# Fitting an antibody to a charged face of a helix-turn-helix protein

A lone leucine sits in a loop among glutamates, lysines and arginines, an oily spot on a very polar site. It belongs to our target, an HTH cro/C1-type domain-containing protein, and our binder is an antibody Fv.

The target sequence, possibly one domain of the protein: MKTKHYLQRYIAQKVKYLRKKQNMSQEELSERADLGLKYINQLENQNVNLTIHSLEKVISALELTPEEFFNFDSLEASSDPTDSLSLKRVNMKIKQLPVGKREKILTIFEDLLDSL

The starting design: VH: DVQLQESGPSLVKPSQTLSLTCSVTGDSIKDHAASWIRKFPGNRLEYMGYVDSEGDTYYNPSLKSRISITRDTSKNQYYLDLNSVTTEDTATYYCANGLDAYWGQGTLVTVSA VL: DIVLTQSPATLSVTPGNSVSLSCRASQSISDYLHWYQQKSHESPRLLIKYATRLESGIPSRFSGSGSGTDFTLSINSVETEDFGMYFCQQRFRGTATFGGGTKLEIK

All structures and binding effects here are computed predictions, not measurements. Numbering runs sequentially along each chain. Binder residues are marked heavy or light, and unmarked residues belong to the target. Each variant is compared with the parent, the best design so far, and only improvements are carried forward.

## 1. Heavy 53 and 99

What happens to binding with leucine in place of heavy Ser53 and glycine in place of heavy Leu99? Very little, the prediction says, so the parent stays.

In CDR-H3, heavy Leu99 lies against Glu27, Glu28, Glu31 and Leu37, whereas glycine only grazes Glu27. In CDR-H2, heavy 53 trades a hydrogen bond to Gln26 for packing against Asn41. Heavy Asp31 also takes over the Lys38 salt bridge from heavy Asp27. Gains may be offsetting losses.

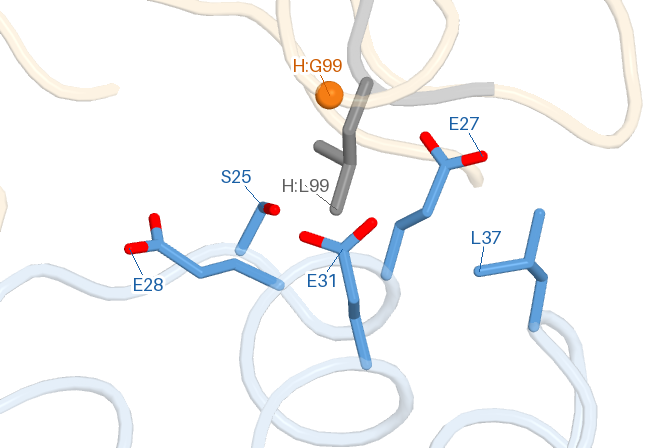
Glycine (orange) in place of heavy Leu99 (gray), with the target's Glu27, Glu28, Glu31 and Leu37 in blue. Throughout, dashed lines are the polar contacts of just the one model drawn; some don't hold up in repeat predictions, and the text doesn't count them.

## 2. Heavy 99 and light 53

True or false: with phenylalanine in place of heavy Leu99 and glutamine in place of light Arg53, the binder no longer binds as well as the parent. True; predicted binding is far weaker.

No reliable placement emerges, so we can reason only from the parent. Light Arg53, in CDR-L2, hydrogen-bonds to the backbone of Glu31 and Arg32, which the shorter glutamine may not reach. A rigid ring might also fit poorly in the leucine's space.

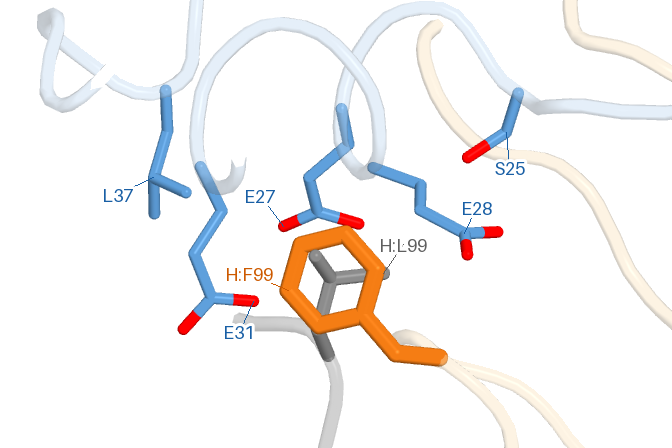
Phenylalanine in place of heavy Leu99, with Glu27, Glu28, Glu31 and Leu37.

## 3. Light 32 and 50

Could tryptophan in place of light Tyr32 and lysine in place of light Tyr50 give a tighter hold? No, the modelled hold is looser.

Both tyrosines rest against Arg32. Light Tyr32 also hydrogen-bonds to it, while light Tyr50 bonds to Glu31 and the Glu28 backbone. The variant's pose is uncertain, but neither replacement offers tyrosine's pairing of a flat ring with a hydroxyl.

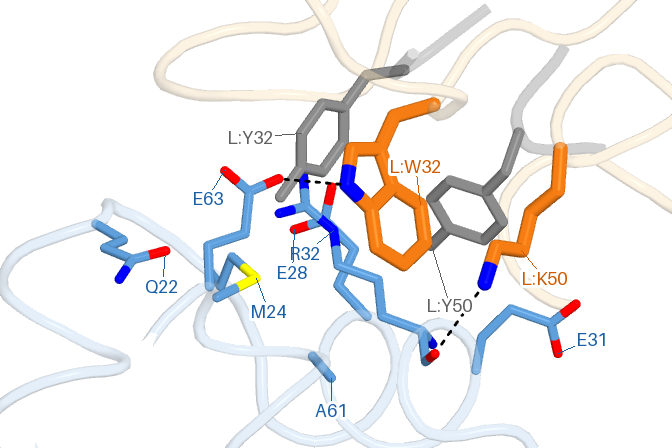
Tryptophan and lysine in place of light Tyr32 and Tyr50, with Glu28, Glu31 and Arg32.

## 4. Heavy 99 and light 93

With glycine in place of heavy Leu99 and serine in place of light Arg93, is binding tightened or loosened? Greatly loosened, by the look of the prediction.

Light Arg93, in CDR-L3, only brushes Gln22 and Asn23, and the variant has no dependable pose. The same glycine was tolerated alongside heavy Leu53, so either that leucine compensated or light Arg93 matters more than its contacts suggest.

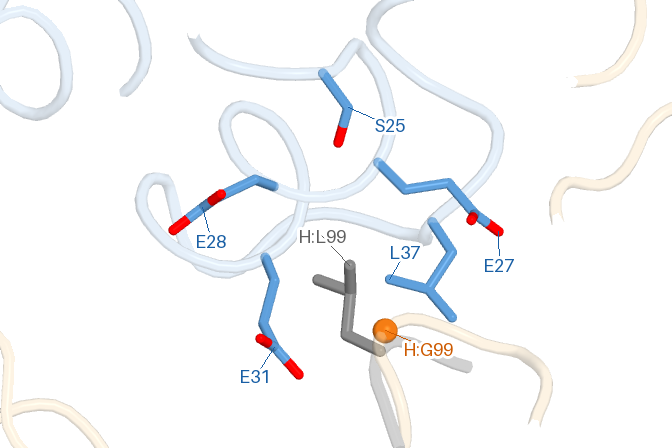
Glycine in place of heavy Leu99, laid onto the parent's pose, with Glu27, Glu28, Glu31 and Leu37.

## 5. Heavy 33 and 53

What happens if we put glycine in place of heavy Ala33 and proline in place of heavy Ser53? Predicted binding improves, and this variant becomes the parent.

Heavy 33, in CDR-H1, keeps its backbone hydrogen bond to Glu27, which needs no side chain. Proline gives up serine's bond to Gln26 and nestles against Glu27 and Asn41. Heavy Tyr50 gains contact with Ser25, and heavy Asp31 takes over at Lys38. Proline may steady its loop while glycine makes room, but we cannot divide the credit.

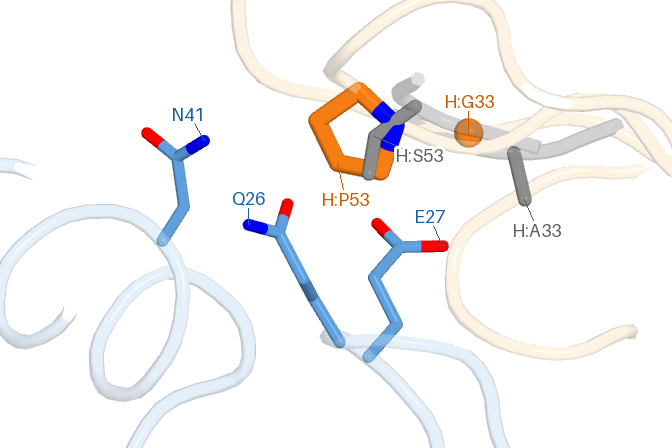
Proline and glycine in place of heavy Ser53 and Ala33, with Gln26, Glu27 and Asn41.

## 6. Heavy 50 and light 32

True or false: with histidine in place of heavy Tyr50 and asparagine in place of light Tyr32, the binder falls behind its new parent. True, it is expected to bind less well.

Histidine preserves the hydrogen bond to Glu27 but loses the packing against Ser25, and asparagine scarcely reaches Arg32. Light Tyr50 and light Arg91 also lose their bonds to Glu28. The smaller side chains seem to leave the interface less well filled.

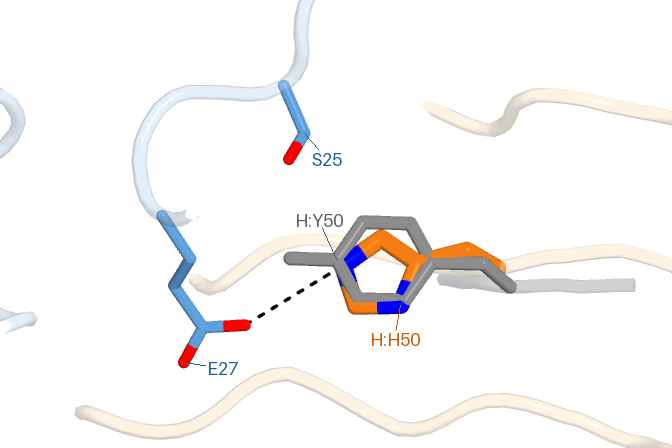
Histidine in place of heavy Tyr50, with Ser25 and Glu27.

## 7. Heavy 33 and 99

Could proline in place of heavy Gly33 and glutamate in place of heavy Leu99 tighten the hold? No, the computed hold is much looser.

The variant finds no trustworthy pose, but chemistry suggests two reasons. Proline has no backbone NH to donate to Glu27, and the new glutamate would sit among three target glutamates, inviting repulsion.

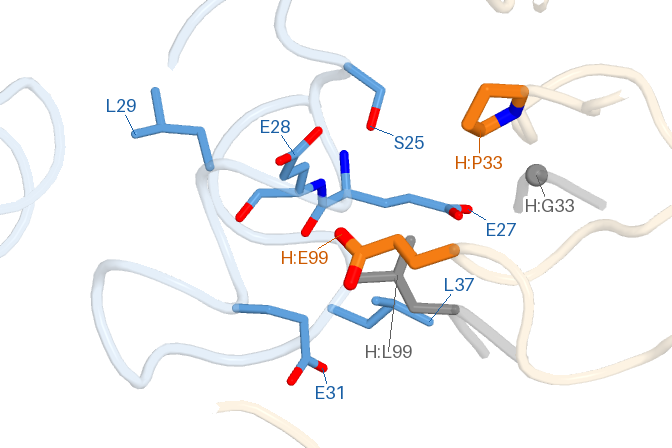
Glutamate and proline in place of heavy Leu99 and Gly33, with Glu27, Glu28, Glu31 and Leu37.

## 8. Heavy 54 and light 92

With isoleucine in place of heavy Glu54 and tyrosine in place of light Phe92, is binding tightened or loosened? Sharply loosened, according to the model.

Although heavy Glu54 lies near the like-charged Glu44, it forms a salt bridge with Lys16 and a hydrogen bond to Asn45. Isoleucine can do neither. Light Phe92 binds Arg32 through its backbone, which tyrosine shares, so the glutamate is the likelier loss, though the variant's pose is unresolved.

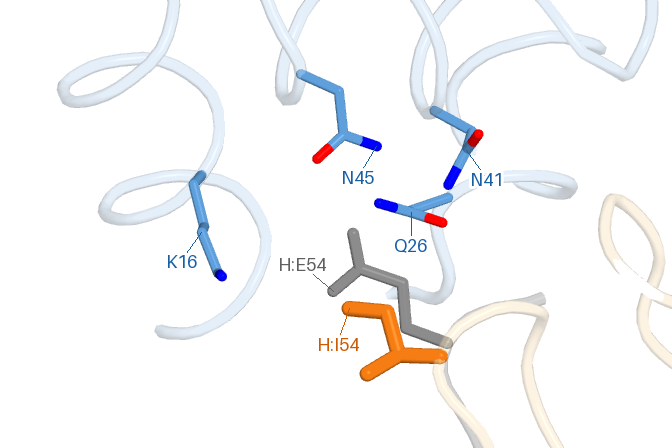
Isoleucine in place of heavy Glu54, laid onto the parent's pose, with Lys16, Gln26 and Asn45.

## 9. Heavy 52 and 58

What happens with tyrosine in place of heavy Asp52 and phenylalanine in place of heavy Tyr58? Predicted binding gets weaker.

Heavy Asp52 has only marginal contacts, and its replacement settles against Ser25. Meanwhile heavy 58 leaves Asn23 and Ser25, heavy Tyr50 leaves Ser25, and heavy Asp31 loses its Lys38 salt bridge. Some bonds appear elsewhere, but the new ring may be displacing its neighbours.

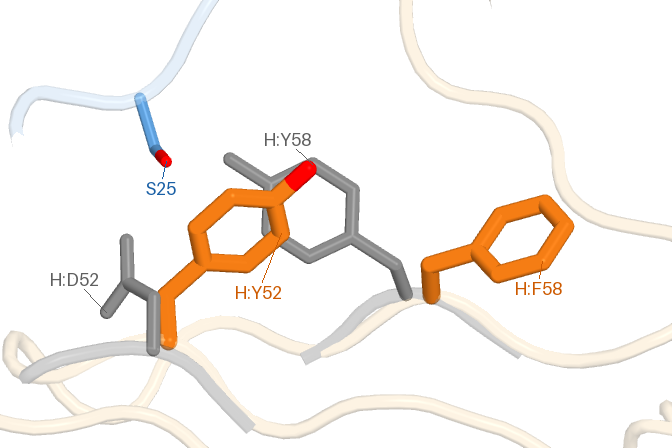
Phenylalanine and tyrosine in place of heavy Tyr58 and Asp52, with Ser25 and the parent laid onto the new pose.

## 10. Heavy 53 and light 32

True or false: with tyrosine in place of heavy Pro53 and glutamine in place of light Tyr32, binding falls short of the parent's. True, and by a wide predicted margin.

The new tyrosine hydrogen-bonds to Gln26 and the Leu37 backbone, and glutamine both touches and bonds to Arg32. Light Arg91 does lose a salt bridge with Glu31, but the contacts hardly explain so large a drop. More contacts need not mean a better design.

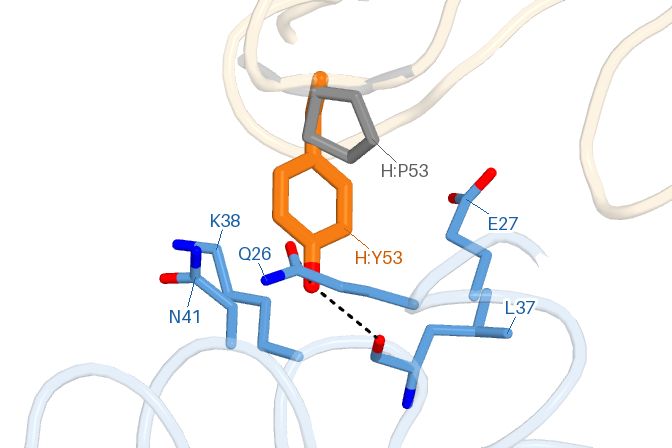
Tyrosine in place of heavy Pro53, with Gln26, Glu27, Leu37 and Asn41 and the parent laid onto the new pose.

## 11. Heavy 28 and 58

Could arginine in place of heavy Ser28 and asparagine in place of heavy Tyr58 give a tighter hold? Yes, the predicted hold is tighter, and both mutations pass to the next parent.

Neither residue at heavy 28 touches the target steadily. Asparagine just skims Asn23, where tyrosine leaned on Asn23 and Ser25. The contacts leave this gain unexplained.

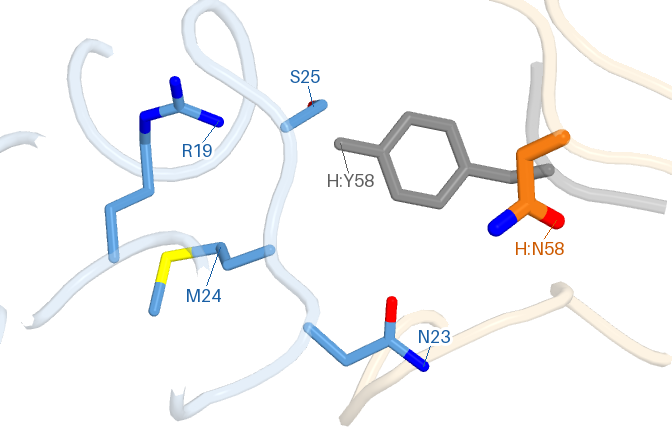
Asparagine in place of heavy Tyr58, with Asn23 and Ser25.

## 12. Heavy 99 and light 94

With glycine in place of heavy Leu99 and asparagine in place of light Gly94, is binding tightened or loosened? The prediction has it much loosened.

No convincing pose appears. Glycine again removes the leucine's packing, without heavy Leu53 to accompany it. Light Gly94 bonds backbone to backbone with Asn23, and a side chain might disturb that geometry. Either mutation could be responsible.

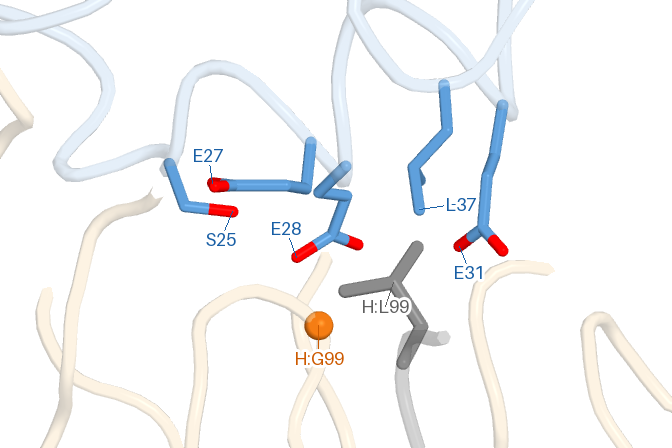
Glycine in place of heavy Leu99, with Ser25, Glu27, Glu28, Glu31 and Leu37.

## 13. Heavy 32 and 101

What happens with serine in place of heavy His32 and arginine in place of heavy Ala101? Modelled binding improves, giving us a new parent.

Serine, like histidine, only grazes Glu27 and Lys38. In CDR-H3, arginine forms a salt bridge with Glu31 where alanine had no steady contact, a plausible though unisolated source of the gain. Heavy Glu54 also pairs with Arg19 and light Asp31 with Arg32, while two light-chain backbone bonds to Arg32 disappear.

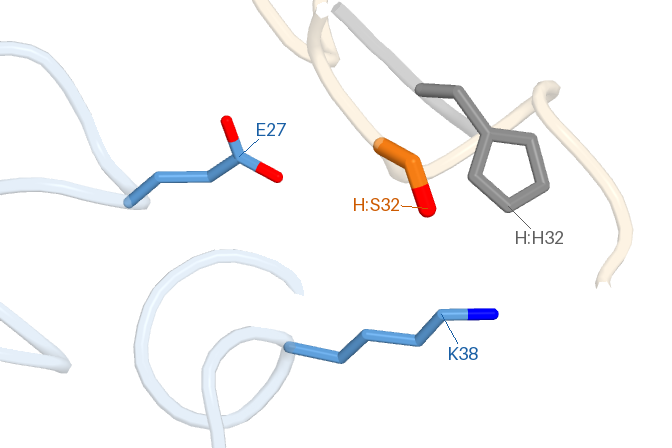
Serine in place of heavy His32, with Glu27 and Lys38.

## 14. Heavy 27 and 52

True or false: with valine in place of heavy Asp27 and tyrosine in place of heavy Asp52, the binder holds less well than the parent. True; expected binding drops steeply.

Valine cannot keep the salt bridge that heavy Asp27 makes with Lys38 in this parent. Tyrosine again takes over at Ser25 from heavy Tyr50, and heavy Glu54 loses Lys16 and Gln26. The repeat strengthens our suspicion that a ring at heavy 52 crowds its loop.

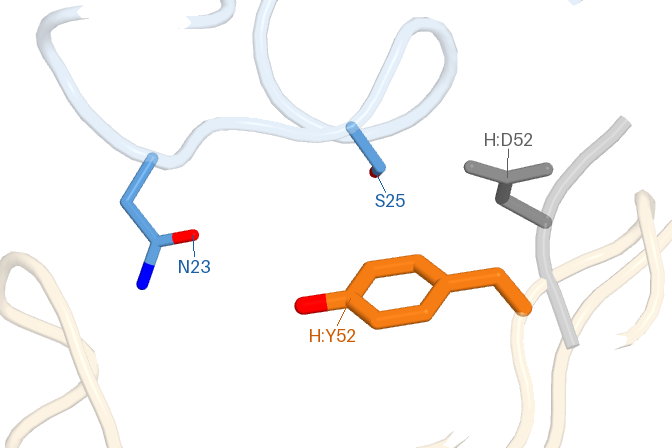
Tyrosine in place of heavy Asp52, with Asn23 and Ser25.

## 15. Heavy 28 and 53

Could tryptophan in place of heavy Arg28 and lysine in place of heavy Pro53 strengthen the hold? No, it is predicted to weaken.

Tryptophan finds no steady partner, where arginine brushed Lys38. Lysine reaches Asn41 but abandons proline's contacts with Gln26 and Glu27, and neighbouring heavy Glu54 loses its salt bridges to Lys16 and Arg19. Proline may help position that glutamate.

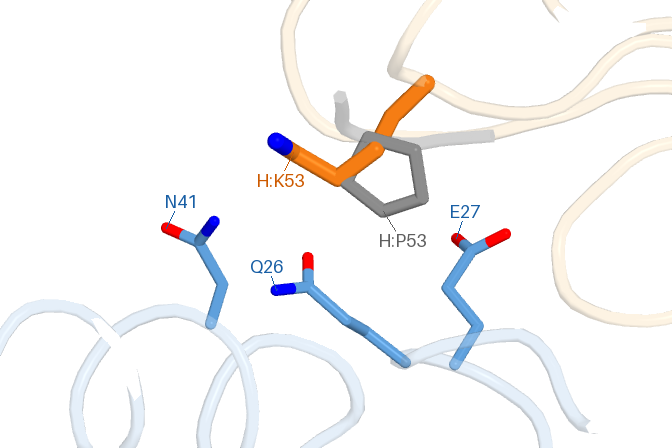
Lysine in place of heavy Pro53, with Gln26, Glu27 and Asn41.

## 16. Heavy 28 and light 94

With glutamate in place of heavy Arg28 and tyrosine in place of light Gly94, is binding tightened or loosened? Seemingly neither, in the prediction, so the parent stands.

Heavy Glu28 makes a backbone hydrogen bond to Lys38. Tyrosine spreads across Asn23, Met24 and Ser25 and bonds through its backbone to Asn23, while light Arg93 loses its own bond there. So neither the positive charge at heavy 28 nor glycine at light 94 looks essential.

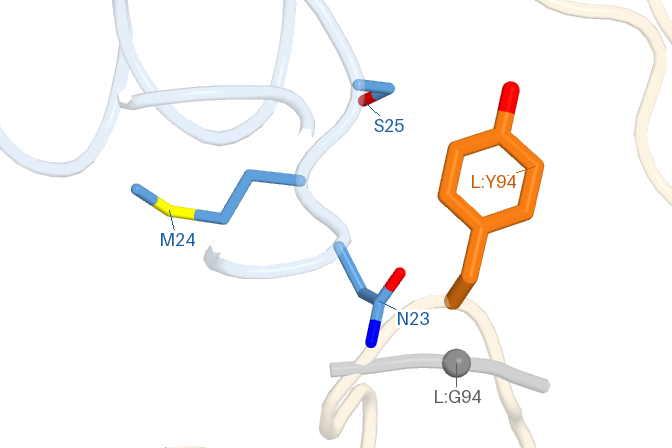
Tyrosine in place of light Gly94, with Asn23, Met24 and Ser25.

## 17. Heavy 98 and light 91

What happens with isoleucine in place of heavy Gly98 and phenylalanine in place of light Arg91? Computed binding becomes far weaker.

Phenylalanine still touches Glu28 but cannot replace arginine's salt bridge to it. Isoleucine loses glycine's faint contact with Leu37 and may distort CDR-H3, since heavy Leu99 also leaves Leu37. Light Tyr32 loses its Glu28 contact and its hydrogen bond to Arg32 too.

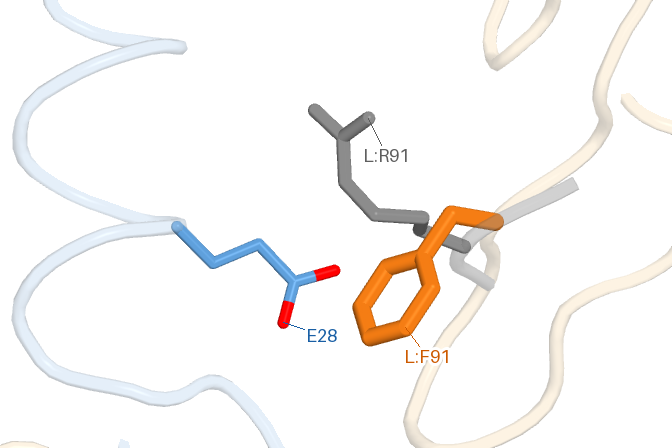
Phenylalanine in place of light Arg91, with Glu28.

## 18. Heavy 32 and 99

True or false: with alanine in place of heavy Ser32 and methionine in place of heavy Leu99, the binder no longer matches the parent. False; it is predicted to bind about as well, and the parent stays.

Heavy 32 remains at the fringe. Methionine keeps the contacts with Glu27 and Glu28 but not those with Glu31 and Leu37. A flexible, nonpolar side chain apparently serves here.

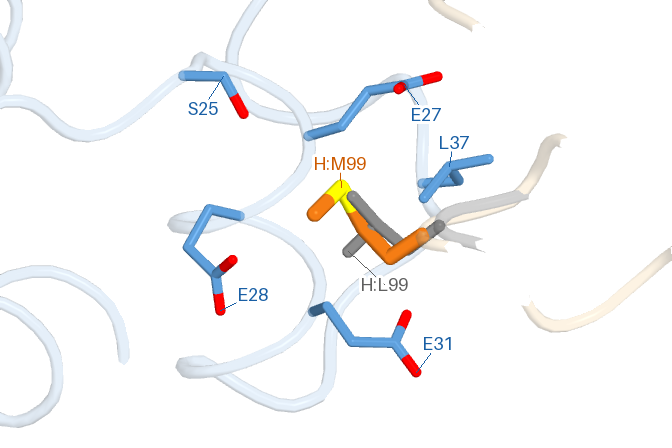
Methionine in place of heavy Leu99, with Glu27, Glu28, Glu31 and Leu37.

## What the target wants

The best design is variant 13: VH: DVQLQESGPSLVKPSQTLSLTCSVTGDRIKDSGASWIRKFPGNRLEYMGYVDPEGDTNYNPSLKSRISITRDTSKNQYYLDLNSVTTEDTATYYCANGLDRYWGQGTLVTVSA VL: DIVLTQSPATLSVTPGNSVSLSCRASQSISDYLHWYQQKSHESPRLLIKYATRLESGIPSRFSGSGSGTDFTLSINSVETEDFGMYFCQQRFRGTATFGGGTKLEIK

It carries heavy Arg28, Ser32, Gly33, Pro53, Asn58 and Arg101. Its predicted binding is far better than the starting design's, and its interface is modelled with confidence.

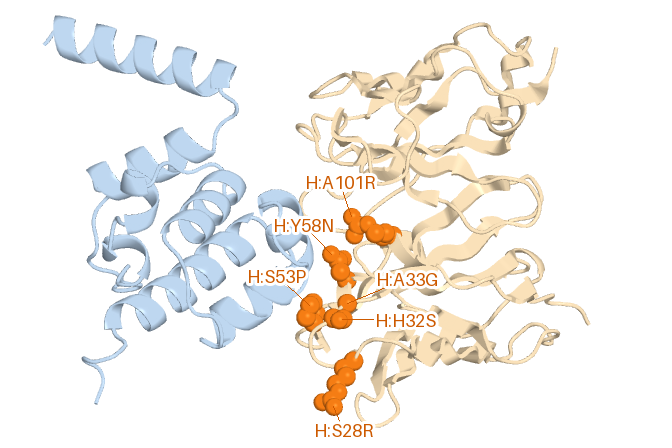
The final complex, with the target pale blue, the binder pale orange and the side chains that differ from the start as orange spheres.

Because the mutations come in pairs, the lessons for single positions are inferences. The predictions favor matched charges. Light Arg91 meets Glu28, and heavy Arg101 and light Lys49 meet Glu31. Acidic side chains answer the basic ones: heavy Asp27 and Asp31 at Lys38, heavy Glu54 at Lys16 and Arg19, and light Asp31 at Arg32.

Between these pairs, the predictions favor tyrosines at light 32 and 50 around Arg32, and at heavy 50 beside Ser25 and Glu27. They also favor a free backbone NH at heavy 33, a compact proline at heavy 53, and leucine or methionine at heavy 99.

They discourage swapping salt-bridge partners for nonpolar residues, putting bulky rings at heavy 52 or 53, and placing an acid or a ring at heavy 99. Glycine there is risky, holding up only when paired with heavy Leu53.